Client: The target is a DUF3343 domain-containing protein from Lachnospiraceae.

Target sequence: MHQMDYYYILAFENTRDAMTALSLSREQIRALIMPIPSDISSGCGLALRFPDSTEEQILSFCQKLDFPCTLYKMVTAKVNGRRAVTKLFQQQHS

Starting antibody Fv, numbered sequentially along each chain: VH: QVQLVESGGGVVQPGRSLRLSCAASGFTFSDYTMHWVRQTPDRGLEWVAIIWDVGDTTFYADSVKGRFTISRDNYKNTLYLQMNSLRAEDTAVYFCARNRDTEELSYVLDYWGQGTLVTVSS VL: DIQMTQSPSTLSASVGDRVTITCRASQSVWIELAWYQQKPGKAPKLLIYKASTLQTGVPSRFSGSGSGTEFTLTISGLQPDDFVTYYCLQYSLPYTFGQGTKVEIK

The predicted pose of the binder on its target:
């Protein structure tokens, strides 16, 4: 098993959308529900993490969702307790 | 050593309320997501509710939605479960439980309290 | 909700035996599957998480396998303290437990 140098985190506007995305993932992609990291600003305290998939696979899953969400790439290393974050994808309205 | 101690259980009539508490020690409580789980001899273990570490996000089992409220006081290192409109089927031993560290790829319940008995009967 | 079906409900065995308990999920839970041991009057104790990872301090006679929908707990060389009840848990919200397997002395 290989650990990547970064995490892929999908953020949502509300808990309902986070749980819907988790449910949709079960037949498509391994996803873990987690607390939103403090480095990311979002509308709810829940996020999905994708530990075993390529960026392409994760983007393909995100594009299937029909509600607001934002995919981030977050570096695993902390500097002064924080991780660097890059926005990869954003779905604004369904 | 991680310790979780539940209290507040007792015997109540249907339709009444109880508030359970879970006192936490031996770890940084405010860093951990917390849960309530209940157990009966005939239905086994049933997950009840989750509250994330900051305390602003919660999620409930369908069987308790609208009747139970999970909350926490990170200053007092205490988890709560407010149980309203109690029913006979809510009779159970109630455990508080801790999520494993969120920095790992495991969100399993790693430590549990001893439980507190709630009996709802006429 | 994901239903967890555990088998058998009761298992009779002797000290030293190798026993296997199976848990099946109604939908894929990937590897988010844990096994717990519970002694009478006590809280459940975590044995295995991520389907096969042994919790710190748990004896190596306990092992887990599986992914997706089919999972197995194996106890190799049963000890007197192992004649208790075992539960699986899928921990992808909402969390659900199997109904339990009581391991009894023959």
């Amino acid at each position: 098993m290989h650990q990547m140098d970064y995490y892929y985190i999908l953020a949502f506007e509300n808990t309902r959308d986070a749980m819907t995305a988790l449910s949709l993932s079960r037949e498509q992609i391994r996803a873990l529900i987690m607390p939103i990291p403090s480095d990311i600003s979002s509308g709810c305290g829940l996020a999905l993490r994708f530990p075993d998939s390529t960026e392409e696979q994760i983007l393909s899953f995100c594009q299937k969702l029909d509600f607001p969400c934002t995919l981030y790439k977050m570096v695993t290393a902390k500097v002064n307790g924080r991780r660097a974050v890059t926005k990869l994808f954003q779905q604004q309205h369904s | 050593q991680v310790q979780l101690v539940e209290s507040g259980g007792g015997v109540v009539q249907p339709g009444r309320s109880l508030r359970l508490s879970c006192a936490a020690s031996g770890f940084t409580f405010s860093d951990y997501t917390m849960h309530w789980v209940r157990q009966t001899p005939d239905r086994g273990l049933e997950w009840v509710a989750i509250i994330w570490d900051v305390g602003d996000t919660t999620f409930y089992a369908d069987s308790v939605k609208g009747r139970f409220t999970i909350s926490r006081d990170n200053y007092k290192n205490t988890l709560y479960l407010q149980m309203n409109s109690l029913r006979a089927e809510d009779t159970a031993v109630y455990f508080c439980a801790r999520n494993r560290d969120t920095e790992e790829l495991s969100y399993v319940l790693d430590y549990w309290g001893q439980g507190t008995l709630v009996t709802v009967s006429s | 909700d994901i239903q967890m079906t555990q088998s058998p409900s009761t298992l009779s065995a002797s000290v030293g035996d190798r026993v296997t308990i199976t848990c099946r999920a109604s939908q894929s839970v990937w590897i988010e599957l844990a096994w717990y041991q519970q002694k009478p009057g006590k809280a459940p104790k975590l044995l295995i998480y991520k389907a096969s990872t042994l919790q710190t301090g748990v004896p190596s006679r306990f092992s887990g396998s599986g992914s997706g929908t089919e999972f197995t707990l194996t106890i190799s060389g049963l000890q007197p303290d192992d004649f208790v009840t075992y539960y699986c848990l899928q921990y992808s919200l909402p969390y659900t437990f199997g109904q339990g397997t009581k391991v009894e002395i023959k």

Consultant: Every structure and binding effect discussed here is computed rather than measured.

Client: What happens with aspartate in place of light-chain Ser92?

Consultant: That CDR-L3 serine hydrogen-bonds to Arg26 on a target helix. Predicted binding is far weaker, with no reliable placement of the antibody. Aspartate might seem a natural partner for arginine, but this spot may need a small, neutral hydroxyl.

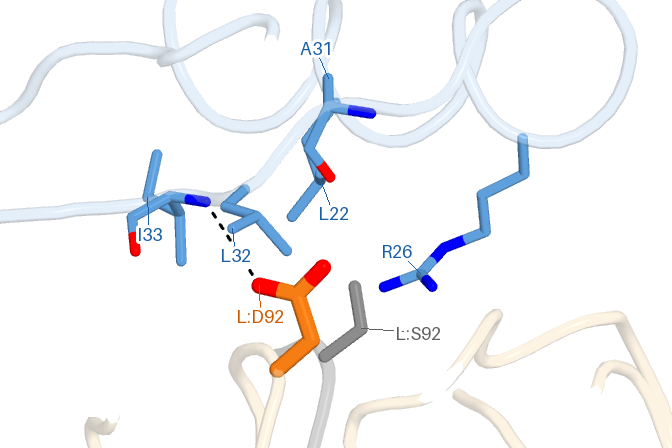
Aspartate in place of light-chain Ser92 near target Arg26, with the old side chain gray, the new orange and target residues blue. Here and below, any dashes link polar atoms that lie close in one sampled model; only those that persist from model to model count as bonds in the text.

Client: And histidine in place of heavy-chain Asp53, with valine in place of light-chain Ile31?

Consultant: Asp53, in CDR-H2, grazes target Pro35, while Ile31, in CDR-L1, rests against target Arg30. Predicted affinity is higher, making this the parent, the design that further edits build on. His53 packs against Pro35, and Val31 keeps only a faint contact with Arg30. A ring may suit proline better than a carboxylate does, though the edits are not separated.

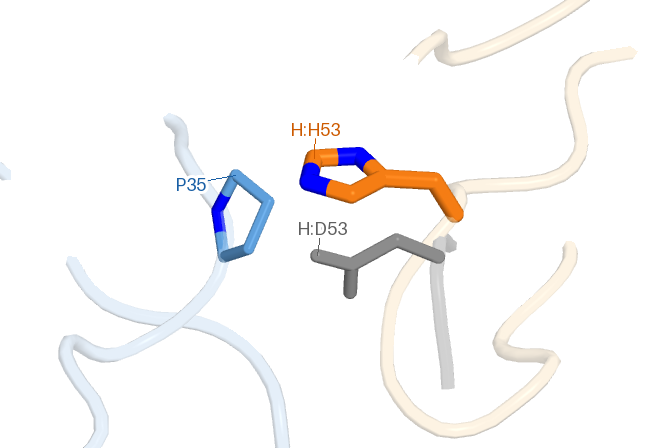
Histidine in place of heavy-chain Asp53, beside target Pro35.

Client: How about methionine in place of heavy-chain Phe59 and aspartate in place of light-chain Ser28?

Consultant: Phe59 lies against the target's helical Met19, and Ser28 brushes its Arg26 and Glu27. Predicted binding is greatly reduced. The antibody shifts, Met59 only skims Met19, and Asp28 gains a backbone hydrogen bond to target Arg30 but sits near target Asp52. Lost packing or charge repulsion could be responsible.

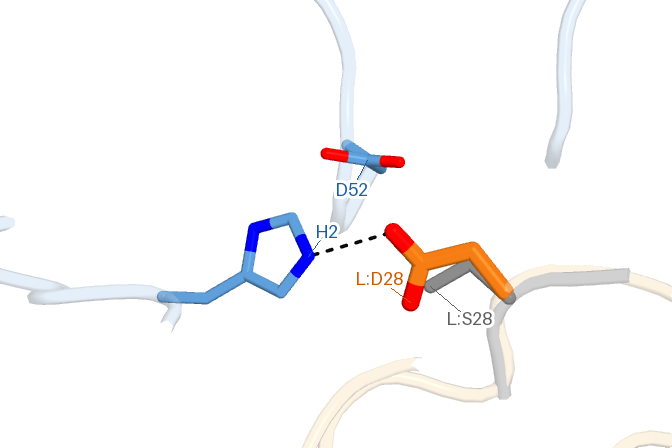
Aspartate in place of light-chain Ser28, with target His2 and Asp52.

Client: What about tyrosine in place of heavy-chain Glu104 and glycine in place of heavy-chain Leu105?

Consultant: In CDR-H3, Glu104 has no lasting target contact, while Leu105 touches target Leu32, Arg49 and Pro51. Predicted binding is stronger, and both edits join the parent. Tyr104 spreads over target Tyr7, Met34, Pro37, Arg49 and Met74, mostly strand residues. The leucine's contacts disappear, as does heavy-chain Tyr107's contact with Leu32. The ring probably suits this largely nonpolar patch, and glycine may give it room.

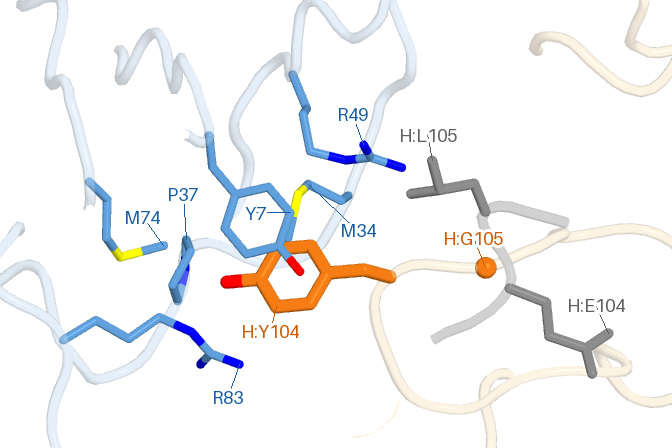
Tyrosine and glycine in place of heavy-chain Glu104 and Leu105, with target Tyr7, Met34, Pro37, Arg49 and Met74.

Client: And tyrosine in place of light-chain Gln27?

Consultant: This CDR-L1 glutamine only grazes target Arg26. Predicted affinity is much lower. Tyr27 merely brushes target Arg26 and Glu27, and heavy-chain Tyr104 loses target Pro37. These small changes do not explain so large a drop.

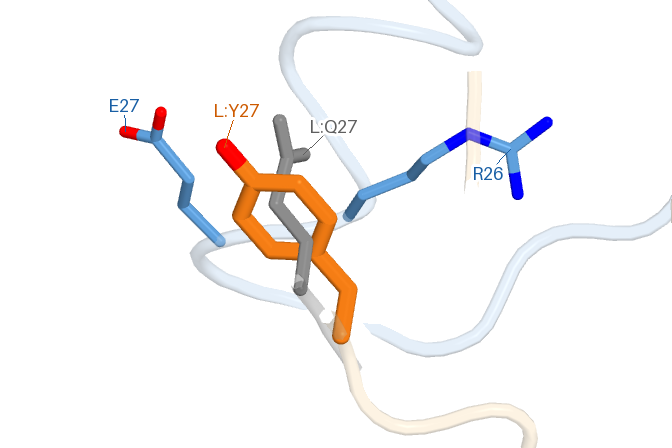
Tyrosine in place of light-chain Gln27, beside target Arg26 and Glu27.

Client: What does lysine in place of light-chain Leu93 do?

Consultant: Leu93 makes a backbone hydrogen bond with target Arg26. The edit leaves predicted binding far weaker. Lys93 bonds to target Ser23 instead, and light-chain Ile2 loses Arg26, although light-chain Pro94 gains target Met19. A positive charge may unsettle the contacts around the arginine.

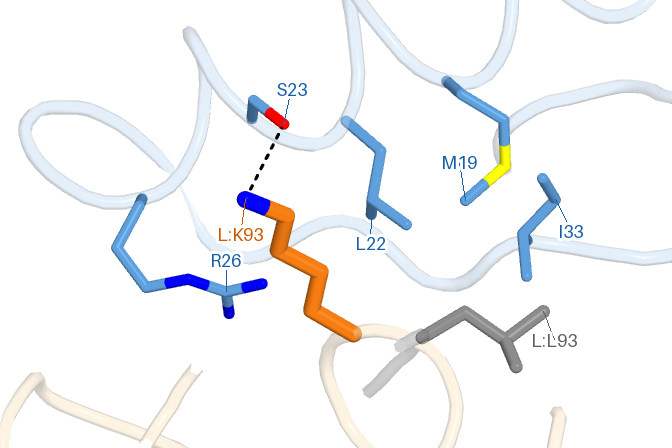
Lysine in place of light-chain Leu93, with target Met19, Ser23 and Arg26.

Client: Suppose we take methionine in place of heavy-chain Tyr104 and asparagine in place of light-chain Gln27?

Consultant: Tyr104 covers the patch around target Met34, and Gln27 skims target Arg26. Predicted binding is essentially unchanged, so the parent stays. Met104 retains target Tyr7, Met34 and Arg49, adding a backbone hydrogen bond to Arg49, while Asn27 remains peripheral. A large nonpolar side chain may serve at 104 without being aromatic.

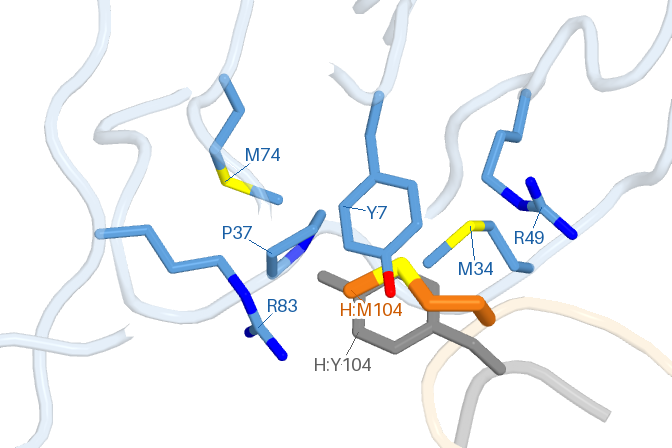
Methionine in place of heavy-chain Tyr104, with target Tyr7, Met34 and Arg49.

Client: And proline in place of heavy-chain Tyr104, with serine in place of light-chain Glu32?

Consultant: Tyr104 fills that same patch, while Glu32, in CDR-L1, forms a salt bridge with target Arg30 and touches target Leu32. Predicted affinity is far lower. Pro104 makes just a backbone hydrogen bond to target Arg49, and Ser32 scarcely reaches Arg30. Losing either the packing or the charge pair could account for it.

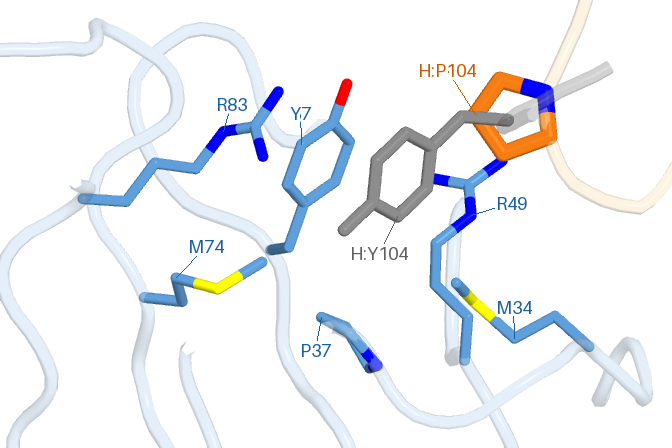
Proline in place of heavy-chain Tyr104, with target Tyr7, Met34 and Arg49.

Client: What about threonine in place of light-chain Ser92?

Consultant: The serine hydrogen-bonds to target Arg26. This step leaves predicted binding about the same, and the parent keeps serine. Thr92 preserves the bond and adds one through the backbone, while light-chain Trp30 gains packing against Arg26. The shared hydroxyl probably explains why threonine is tolerated where aspartate is not.

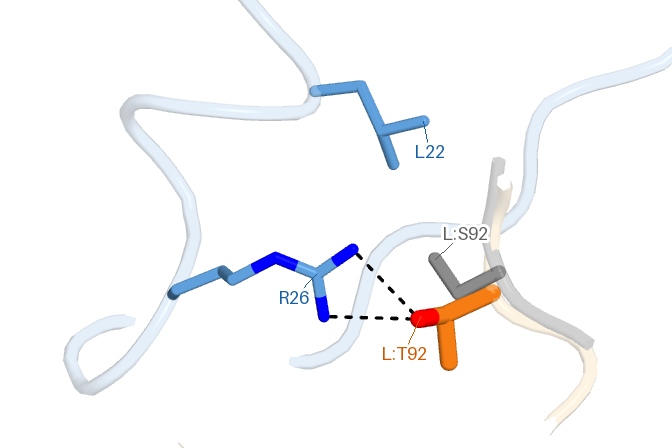
Threonine in place of light-chain Ser92, with target Leu22 and Arg26.

Client: How do threonine in place of light-chain Trp30 and lysine in place of light-chain Leu93 fare?

Consultant: Trp30 lies along the target loop of Gln28, Ile29 and Arg30, and Leu93 has its backbone bond to target Arg26. Predicted binding is sharply reduced, and no dependable complex emerges. Lysine is already very costly alone, so the tryptophan's share is unknown.

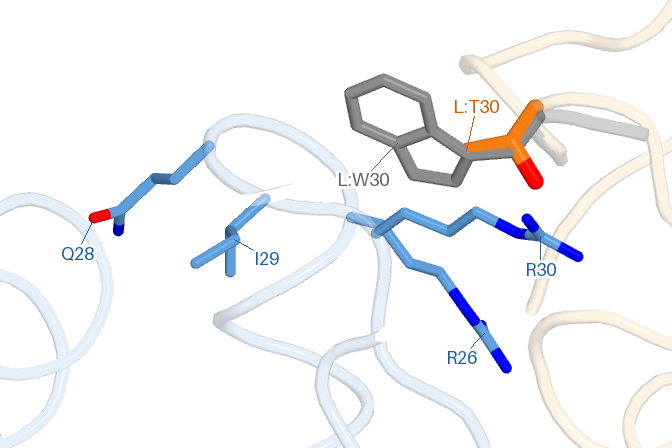
Threonine in place of light-chain Trp30, overlaid on the parent's pose with target Gln28, Ile29 and Arg30.

Client: And phenylalanine in place of heavy-chain Tyr107?

Consultant: This CDR-H3 tyrosine lightly touches the target strand at Ile33, Met34 and Pro35. Predicted affinity is lower, even though Phe107 packs against Met34. The missing hydroxyl presumably matters, but the parent's contacts do not show how.

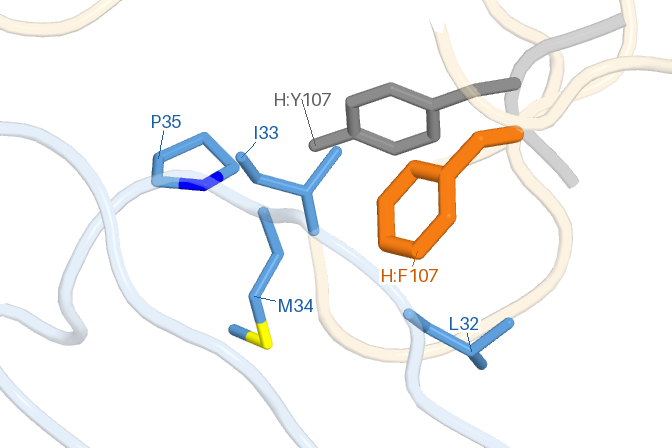
Phenylalanine in place of heavy-chain Tyr107, with target Ile33, Met34 and Pro35.

Client: What comes of asparagine in place of light-chain Trp30 and isoleucine in place of light-chain Leu93?

Consultant: Trp30 spans target Gln28 to Arg30, and Leu93 bonds to target Arg26. Together, the edits make predicted binding much weaker. Ile93 keeps that backbone bond and touches target Ile33, but Asn30 holds only Arg30. Losing the broad indole is the likelier cause, though it is not isolated.

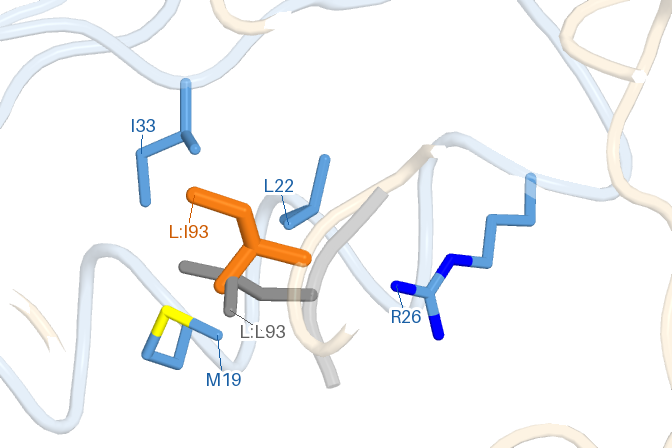
Isoleucine in place of light-chain Leu93, with target Arg26 and Ile33.

Client: And asparagine in place of heavy-chain Thr57, with glutamate in place of heavy-chain Tyr104?

Consultant: Thr57, in CDR-H2, meets target Leu46, and Tyr104 covers the Met34 patch. Predicted binding is probably reduced. Asn57 still meets Leu46, but Glu104 makes only a backbone hydrogen bond to target Arg49, and light-chain Ser92 loses its bond to target Arg26. Glutamate seems a poor substitute for nonpolar bulk.

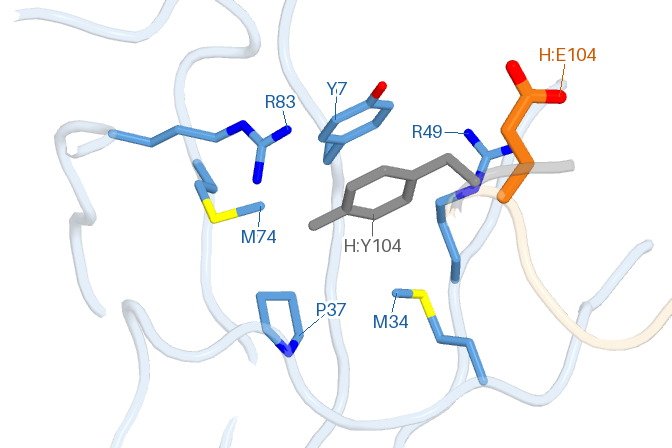
Glutamate in place of heavy-chain Tyr104, with target Tyr7, Met34 and Arg49.

Client: What about leucine in place of heavy-chain Trp52 and isoleucine in place of heavy-chain Thr57?

Consultant: Both CDR-H2 residues contact target Leu46, and Trp52 also lies against target Pro35. Predicted affinity is far lower, with no trustworthy pose. Leucine may be too small to bridge those strand residues, though isoleucine could also contribute.

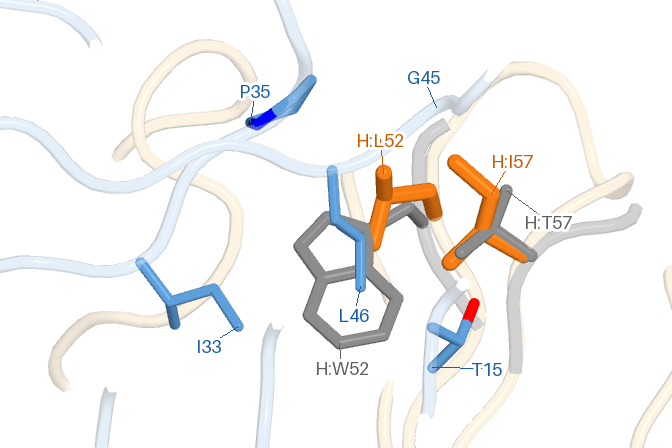
Leucine and isoleucine in place of heavy-chain Trp52 and Thr57, overlaid on the parent's pose with target Pro35 and Leu46.

Client: And alanine in place of light-chain Ser28?

Consultant: The serine makes only glancing contact with target Arg26. Predicted binding is improved, and alanine is kept. Ala28 forms a backbone hydrogen bond with target Glu27, while heavy-chain Tyr107 regains target Leu32 and hydrogen-bonds to target Arg49. A methyl group cannot hydrogen-bond, so the benefit probably comes from how the loop settles.

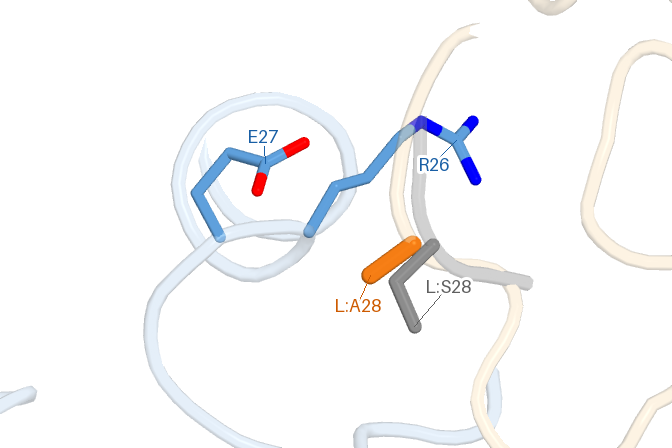
Alanine in place of light-chain Ser28, beside target Arg26 and Glu27.

Client: Which design is best overall?

Consultant: This last one, with heavy-chain His53, Tyr104 and Gly105 and light-chain Ala28 and Val31. Its interface is confidently modelled, and its predicted binding is far stronger than the starting antibody's.

Final sequence: VH: QVQLVESGGGVVQPGRSLRLSCAASGFTFSDYTMHWVRQTPDRGLEWVAIIWHVGDTTFYADSVKGRFTISRDNYKNTLYLQMNSLRAEDTAVYFCARNRDTEYGSYVLDYWGQGTLVTVSS VL: DIQMTQSPSTLSASVGDRVTITCRASQAVWVELAWYQQKPGKAPKLLIYKASTLQTGVPSRFSGSGSGTEFTLTISGLQPDDFVTYYCLQYSLPYTFGQGTKVEIK

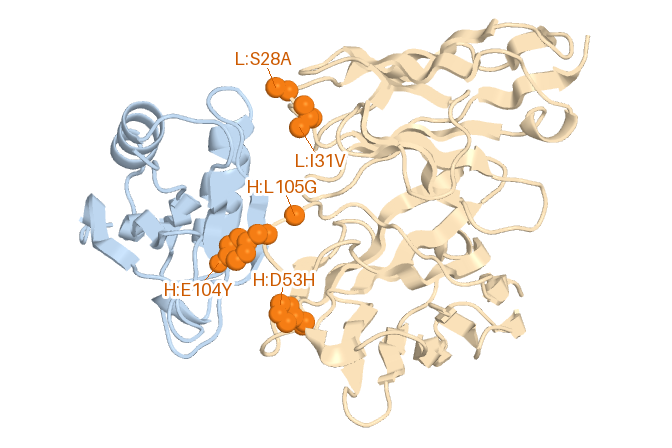
The final complex, with the target pale blue, the binder pale orange and side chains that differ from the start as orange spheres.

Client: So what does this target want from a binder?

Consultant: On the heavy chain, the predictions favor large side chains over the target's strands: tryptophan at 52 and histidine at 53 against Pro35, tyrosine or methionine at 104 beside Gly105, and tyrosine with its hydroxyl at 107. Phe59 covers the target's Met19.

On the light chain, they favor serine or threonine at 92 and leucine at 93 for target Arg26, tryptophan at 30 and glutamate at 32 for target Arg30 and its loop, and alanine at 28. Several of these preferences rest on paired edits.

They argue against aspartate at light-chain 92, lysine at 93, tyrosine at 27 and phenylalanine at heavy-chain 107, and, less directly, against shrinking either tryptophan or giving up the salt bridge.